Client: My starting design is a nanobody against a bacterial GIY-YIG nuclease family protein.

Target: MYYVYAISSLGHNYIYVGLTQDIEKRIKRHNDGRERTTKFYRPFELIYSEVCNTRMEARTREKYWKSGIGKEKLRKIRDSLK

Starting design: QVQLQESGGGLVQPGGSLRLSCAASGFTFSDLLSSWVRQAPGEGREWVSVIIWSDGSTYYVDSVKGRFTIARDNVKNTLYLLMDSLKSDDTAVYYCAKQARVAPGLFKYYWGQGTQVTVSS

Computed backbone of the complex, before any changes:
């Protein structure tokens, strides 16, 4: 199983989209500062995830959520959680 | 049913201390993260502190570092916020929030009702 996920910085207006087989382990890595791209924006909360049966499907979904339209929807999801 | 309930708020003088509690029912705190968030009158919500369940790592917003401590009691299924050296700027409704797994790869966000903290002389 592959997961496409989005995490939101608690201290900054910043959303990161990723692909993983283990959401808990990956988010721990982000919050531990073990991901150079995101470490400056710690801490993070998970705001969205979806499951995909194949890696190719997951890559397609990841590309969508990284797009301008996808990020706009993620900001709305983030704001509805608060 | 999953519920979070905050308690321990109240009126306190500047320099005082409070301990907030967040009791969880319907699940354990073996989740992704647990946090305290506050909302001052007329303002948006501001995260205050986070604890990562897997290794107990803690994070604080700069304005409370050295004054506030987040803690967890797995036996009592309770999240705490120990607040020392309170200032008028800490006046807010304090909420606990938790992300918990509801299925493999699926998480839900749970939010308490809030507890009022008022710091005034």
């Amino acid at each position: 199983m592959y997961y496409v996920y989005a995490i939101s910085s608690l201290g900054h207006n910043y959303i990161y989209v990723g692909l993983t087989q283990d959401i808990e382990k990956r988010i721990k890595r982000h919050n531990d500062g073990r991901e150079r791209t995101t470490k400056f924006y710690r801490p993070f909360e998970l705001i969205y995830s979806e499951v995909c049966n194949t890696r190719m499907e997951a890559r397609t979904r990841e590309k969508y959520w990284k797009s301008g339209i996808g990020k706009e929807k993620l900001r709305k999801i983030r704001d509805s959680l608060k | 049913q999953v519920q979070l309930q905050e308690s321990g708020g109240g009126l306190v003088q500047p320099g005082g201390s409070l301990r907030l509690s967040c009791a969880a029912s319907g699940f354990t705190f073996s989740d992704l993260l647990s946090s305290w968030v506050r909302q001052a009158p007329g303002e948006g919500r501001e995260w205050v502190s986070v604890i990562i369940w897997s290794d107990g790592s803690t994070y604080y917003v700069d304005s409370v570092k050295g004054r506030f401590t987040i803690a967890r009691d797995n036996v009592k299924n309770t999240l705490y916020l120990l607040m020392d050296s309170l200032k008028s700027d800490d006046t807010a409704v304090y909420y606990c929030a938790k992300q918990a797994r509801v299925a493999p790869g699926l998480f839900k966000y749970y939010w308490g009702q809030g507890t009022q903290v008022t710091v005034s002389s």

How does it sit?

Consultant: The structures and binding effects here are all computed, not measured. Numbering runs sequentially along each chain rather than following an antibody scheme.

The binder's CDR3 lies along the target strand from E45 to S49 and reaches helix residues I23 and E24. CDR1 touches the same strand and helix, CDR2 meets target L10, K28, N31 and P43, and framework W47 hydrogen-bonds to the backbone of target L10.

Client: Binder I52 rests against target N31, and S54 against target K28. Would I52→R/S54→E hold the target more firmly?

Consultant: No, less firmly, by prediction. No reliable pose emerges, so I can only infer that long, charged side chains may fit poorly here.

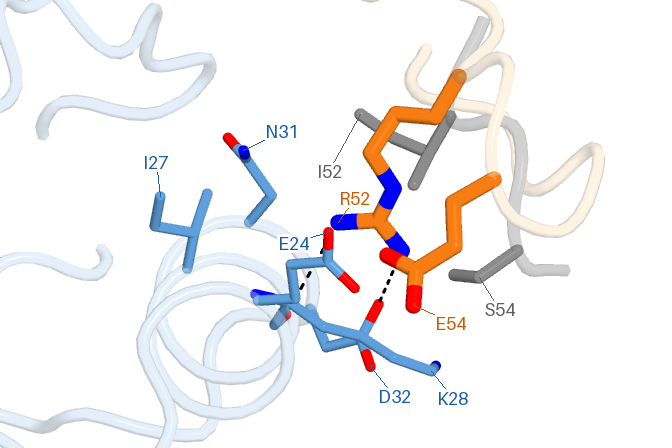
I52→R/S54→E near target K28, N31 and D32, with old side chains gray, new ones orange and target residues blue. Throughout, dashed lines are the polar contacts of just the one model drawn; only those that persist from model to model count as bonds in the text.

Client: Binder G105 makes a backbone hydrogen bond to target S49, and Y109 hydrogen-bonds to target E45. Is G105→K/Y109→F likely to hurt?

Consultant: Yes, it is predicted to hurt. The pose is uncertain, but phenylalanine lacks the bonding hydroxyl, and lysine may crowd the space around the former glycine.

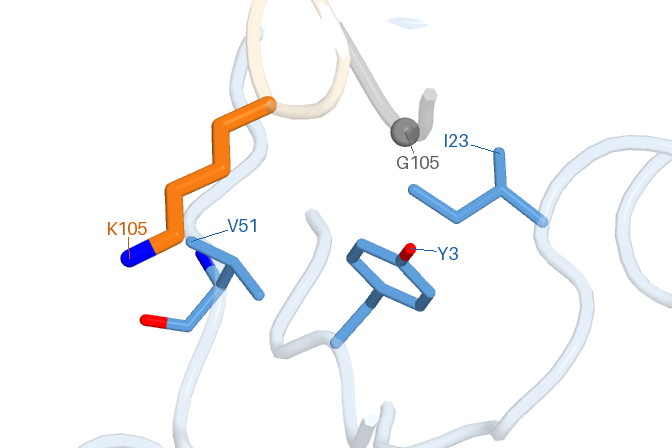
G105→K laid onto the earlier design's pose, near target Y3, I23 and V51.

Client: Binder L32 contacts target I27 and L46, P104 grazes target Y3, G105 bonds to target S49, and F107 contacts target I23, E24 and L46. How would you categorise L32→Y/P104→E/G105→S/F107→Y?

Consultant: Affinity-reducing, as modelled. The tyrosines may bring hydroxyls into nonpolar packing, but without a dependable pose I cannot single out a substitution.

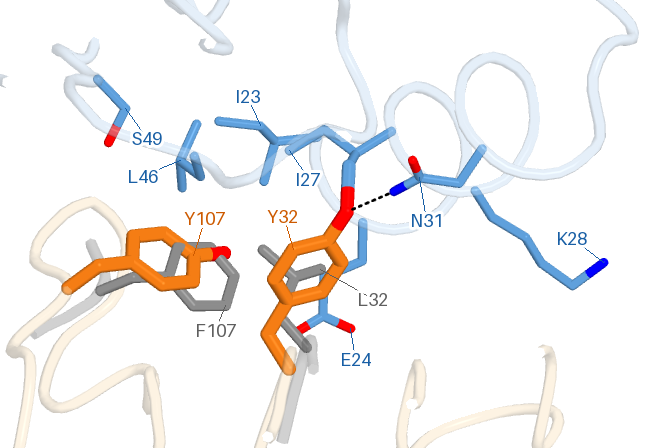
L32→Y/F107→Y beside target I23, I27 and L46.

Client: Binder S54 touches target K28, and Y59 lies against target P43. Would S54→Y/Y59→L be a step backward?

Consultant: Yes, predicted binding worsens. The variant cannot be placed with confidence, so there are no contacts to explain why.

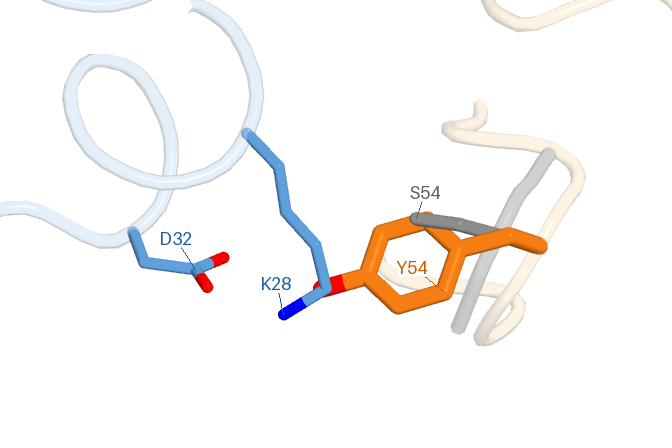
S54→Y laid onto the earlier design's pose, near target K28 and D32.

Client: Binder Q99 hydrogen-bonds to the backbone of target L46, and R101 forms a salt bridge with target E24. Is Q99→L/R101→L worth synthesizing for tighter binding?

Consultant: No, it is expected to bind worse than the starting design, still the running best. Its pose is unresolved, though leucine's inability to make glutamine's side-chain hydrogen bond may matter.

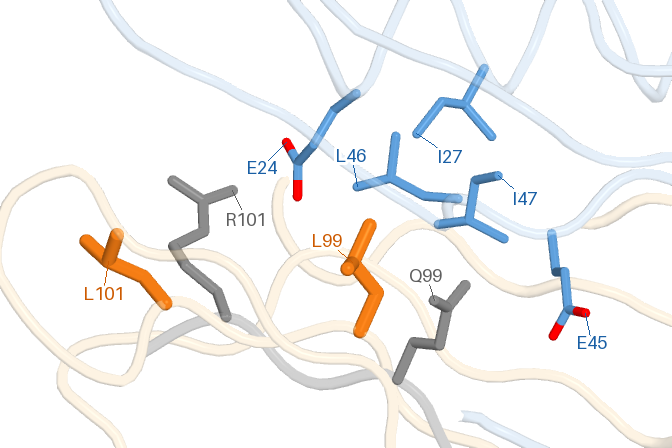
Q99→L/R101→L near target E24, E45 and L46.

Client: Binder R101 has that bridge to target E24, while L106 only brushes target S49. Would R101→L/L106→I grip more firmly?

Consultant: Yes, far more firmly in the prediction, and it becomes the running best. L101 lies against target E24, while I106 makes no lasting contact. Binder S30 gains a hydrogen bond to target E24, and F107 trades target I23 and E24 for I47 and Y48. Removing arginine may let the ring settle along the strand, though neither substitution is tested alone. This also casts suspicion on Q99→L in the previous variant.

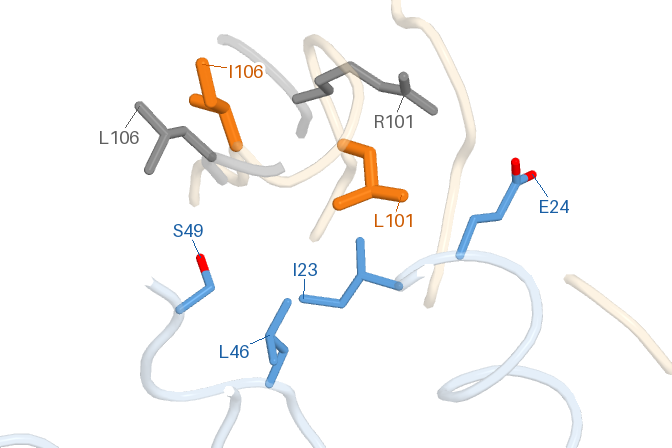
R101→L/L106→I near target I23, E24 and S49.

Client: Binder L33 touches target E45, I52 touches target N31, D55 sits near target D32, and Y109 bonds to target E45 and touches L81. Is L33→M/I52→V/D55→N/Y109→K likely to hurt?

Consultant: No, it is predicted to help, and all four substitutions join the running best. M33 reaches target L10 as well as E45, and V52 keeps target N31. N55 hydrogen-bonds to target D32, K109 forms a salt bridge with target E45, and binder Y59 picks up target R42. Relieving repulsion at one acid and pairing with another plausibly suits this surface, but the credit cannot be divided.

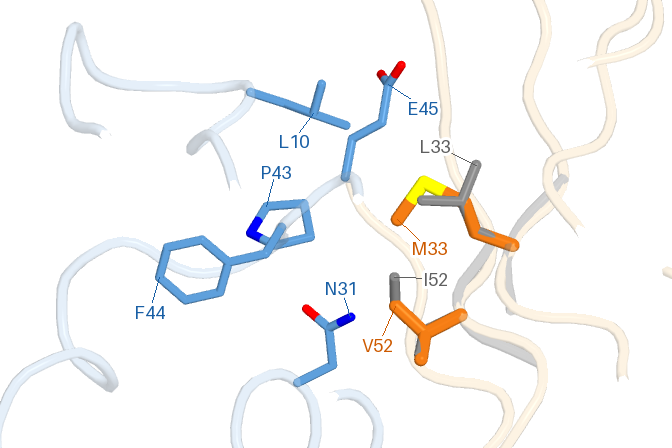
L33→M/I52→V near target L10, N31 and E45.

Client: Binder G105 bonds to target S49, and F107 now spans target L46 through S49. How does G105→I/F107→V classify?

Consultant: Strongly affinity-reducing, as computed. I105 keeps the backbone bond and adds target Y3 and V51, but V107 reaches only target L46. Valine is probably too small to cover the strand as the ring does.

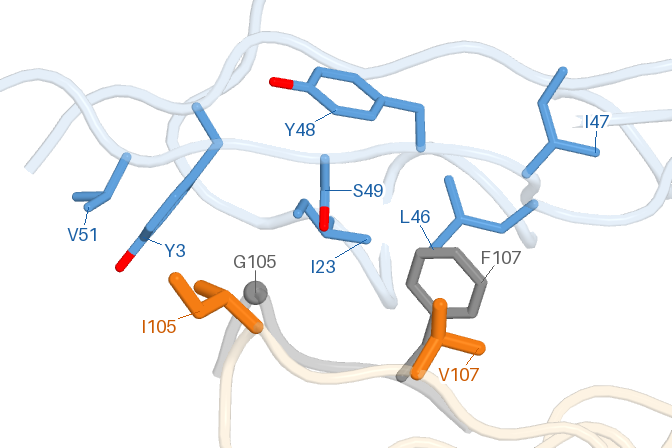
G105→I/F107→V near target Y3, L46, Y48 and V51.

Client: Binder M33 contacts target L10 and E45, S34 has no stable contact, S54 touches target K28 and bonds to D32, and Q99 bonds to target L46. Is M33→L/S34→M/S54→G/Q99→L a step backward?

Consultant: Yes, modelled binding worsens greatly. L33 loses target L10, neither M34 nor G54 holds a contact, and L99 touches target E45 and L46 without the backbone bond. Lost hydrogen bonds and shorter reach may both contribute.

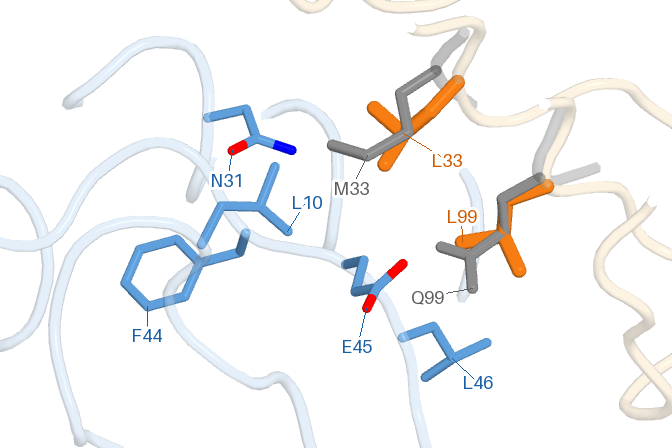
M33→L/Q99→L near target L10, E45 and L46.

Client: Binder V52 touches target N31, and Q99 holds the backbone of target L46. Is V52→R/Q99→V worth making?

Consultant: No, its predicted binding is far worse. No trustworthy pose appears, as with the earlier arginine at 52. That side chain may be too large, and valine cannot replace glutamine's hydrogen bond.

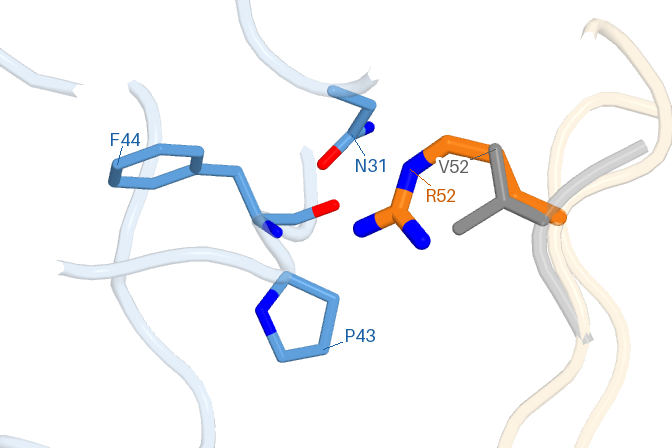
V52→R laid onto the earlier design's pose, near target N31, P43 and F44.

Client: Binder N55 hydrogen-bonds to target D32, and Q99 to target L46. Would N55→H/Q99→Y hold on more firmly?

Consultant: No, much less firmly, according to the model. H55 has no steady partner, Y99 bonds to target E45 instead, and binder S54 also loses its bond to target D32. New contacts elsewhere, including binder Y59 with the backbone of target N31, apparently fail to compensate.

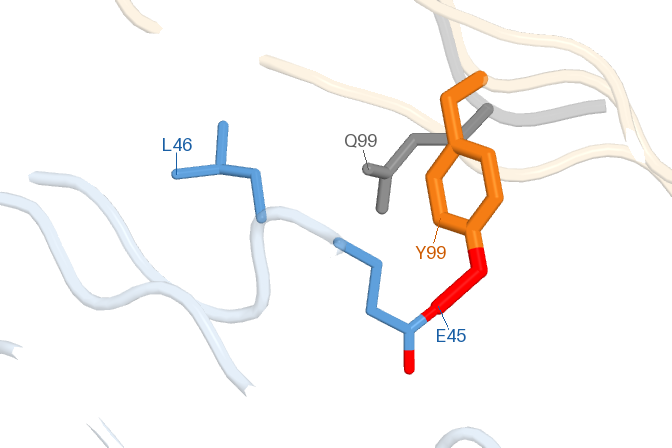
Q99→Y beside target E45 and L46.

Client: Binder Y59 lies on target R42 and P43, G105 and F107 engage the target strand, and K109 pairs with target E45. Is Y59→F/G105→D/F107→V/K109→Y likely to harm the interaction?

Consultant: Yes, the predicted harm is large. F59 keeps its contacts and D105 adds target Y3, but V107 retains only target L46, and Y109 replaces the salt bridge with a neutral hydrogen bond. Reduced strand coverage and lost charge pairing are plausible causes.

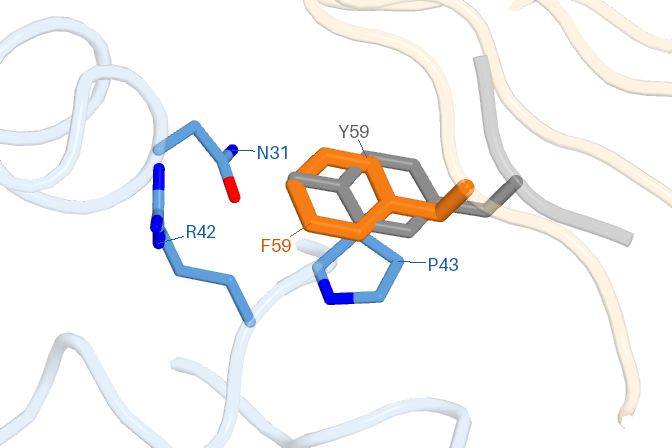
Y59→F near target N31, R42 and P43.

Client: Binder M33 reaches target L10, N55 bonds to target D32, Q99 bonds to target L46, and L101 touches target I23 and E24. Which category fits M33→L/N55→G/Q99→N/L101→Q?

Consultant: Sharply affinity-reducing, by prediction. L33 loses target L10, G55 and Q101 hardly meet the target, and N99 bonds to target E45 instead. The pose shifts, and binder S30 and W47 lose their hydrogen bonds. Probably too many anchors go at once.

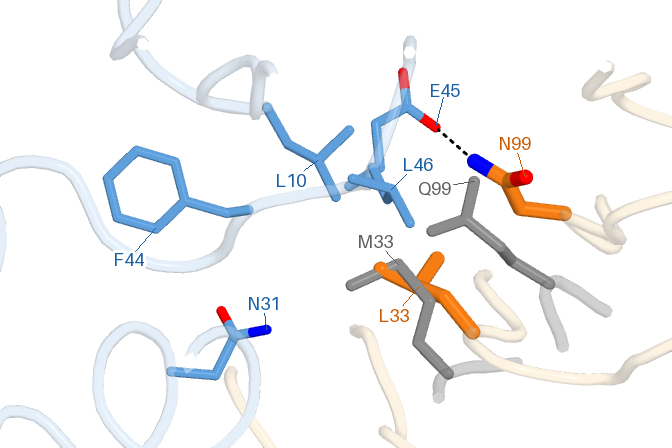
M33→L/Q99→N near target L10, E45 and L46.

Client: Binder S30, S54 and Q99 hydrogen-bond to target E24, D32 and L46 respectively, and F107 covers the target strand. Would S30→D/S54→T/Q99→N/F107→M set the binder back?

Consultant: Yes, computed binding is far worse. D30 puts a negative charge beside target E24, T54 loses target D32, and M107 covers only target L46 and I47. N99 again bonds to target E45, suggesting that asparagine is too short for the backbone site.

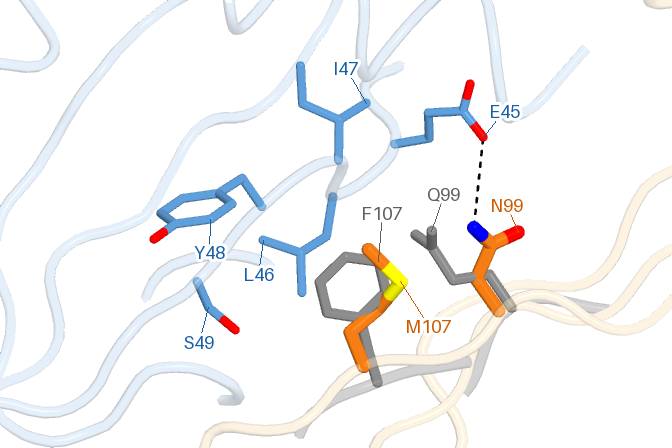
Q99→N/F107→M along target E45 through S49.

Client: Binder M33 contacts target L10 and E45, and L101 contacts target I23 and E24. Is M33→L/L101→R worth synthesizing?

Consultant: No, it is expected to bind far worse. L33 loses target L10, and R101 merely grazes target E24, without its original salt bridge. Binder F107 returns to target I23 and gives up I47 and Y48. That supports the idea that position 101 influences where the ring sits, although M33→L may share the cost.

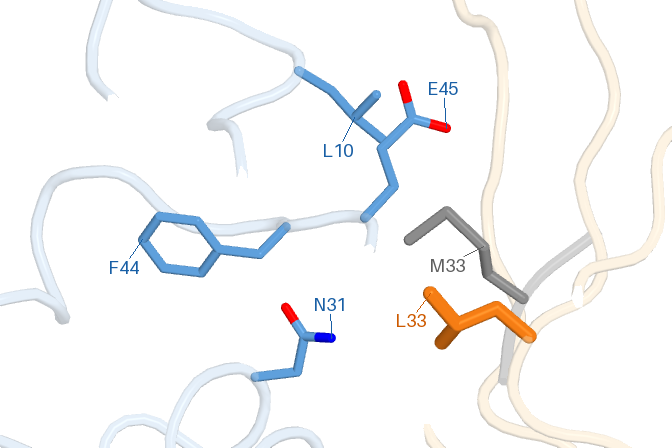
M33→L near target L10, F44 and E45.

Client: With binder M33 on target L10 and E45, and Q99 bonded to target L46, would M33→A/Q99→E give a firmer hold?

Consultant: No, the predicted hold is much weaker. A33 loses steady contact. E99 keeps the backbone bond but sits near the like-charged target E45, so repulsion, lost packing or both could be responsible.

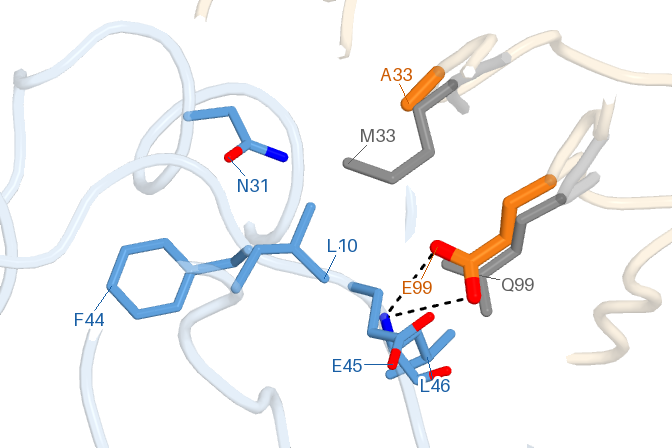
M33→A/Q99→E near target L10, E45 and L46.

Client: Binder S30 bonds to target E24, V50 touches target L10, P104 skims target Y3, and G105 bonds to target S49. Is S30→R/V50→I/P104→E/G105→A likely to hurt?

Consultant: Yes, badly, in the model. R30 gains a salt bridge with target E24, I50 keeps target L10, and A105 keeps its backbone bond while touching target Y3. However, E104 approaches the acidic target D22, and binder L101 loses target I23. Those changes, or losing proline's rigidity, may outweigh the gains, but the contacts do not settle it.

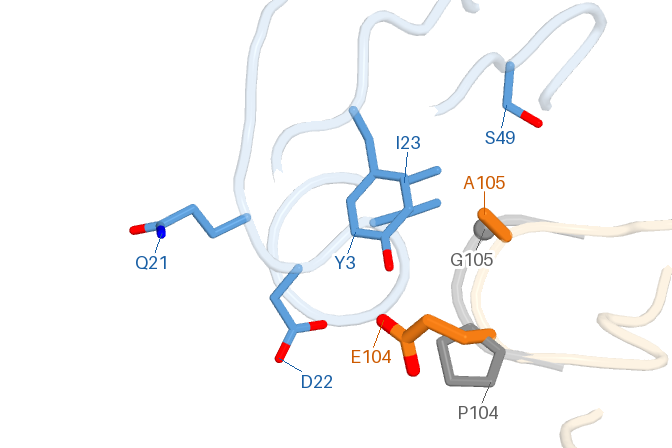
P104→E/G105→A near target Y3, D22 and S49.

Client: Binder P104 grazes target Y3, and F107 spans target L46 through S49. How would you categorise P104→L/F107→L?

Consultant: Strongly affinity-reducing, as predicted. L104 only brushes target V51, and L107 keeps target L46 and I47 but loses Y48 and S49. Hydrophobicity alone seems not to replace the broad ring, though removing proline could also matter.

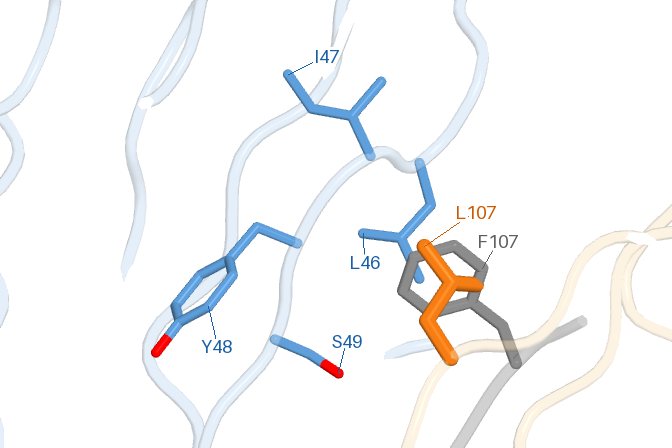
F107→L beside target L46, I47, Y48 and S49.

Client: Which design comes out best overall?

Consultant: The one carrying L33→M/I52→V/D55→N/R101→L/L106→I/Y109→K. It is predicted to bind far better than the start, with a confidently modelled interface.

Final design: QVQLQESGGGLVQPGGSLRLSCAASGFTFSDLMSSWVRQAPGEGREWVSVIVWSNGSTYYVDSVKGRFTIARDNVKNTLYLLMDSLKSDDTAVYYCAKQALVAPGIFKKYWGQGTQVTVSS

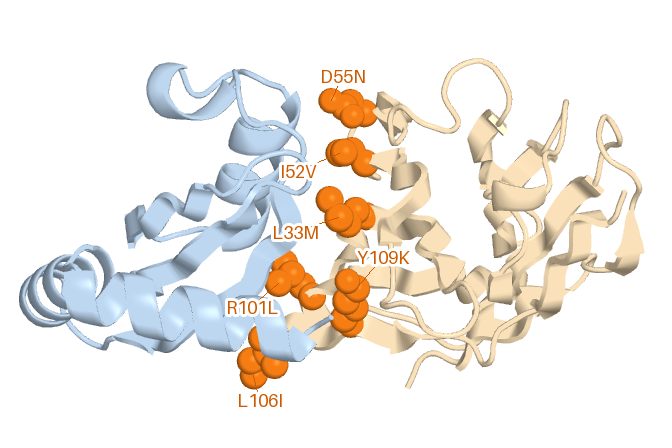
The whole final complex, with the target pale blue, the binder pale orange and side chains that differ from the start as orange spheres.

Client: What does this target want from a binder?

Consultant: Along the target strand, the predictions favor binder F107 spread across target L46 through S49, and a neutral Q99 long enough to bond to the backbone of target L46. Binder G105 adds a backbone bond to target S49, and K109 pairs with target E45.

Around that core, they favor nonpolar side chains: binder M33, W47 and V50 on target L10, L101 against target I23 and E24, and a compact V52 at target N31. Neutral hydrogen-bond donors suit the helix's acids, with binder S30 at target E24, and binder S54 and N55 at target D32.

They disfavor acids near target D22, E24, D32 or E45, arginine at binder 52 or 101, and replacing binder Q99 or F107. An added salt bridge does not guarantee a gain. Because the substitutions always come in groups, each preference for a single position remains an inference.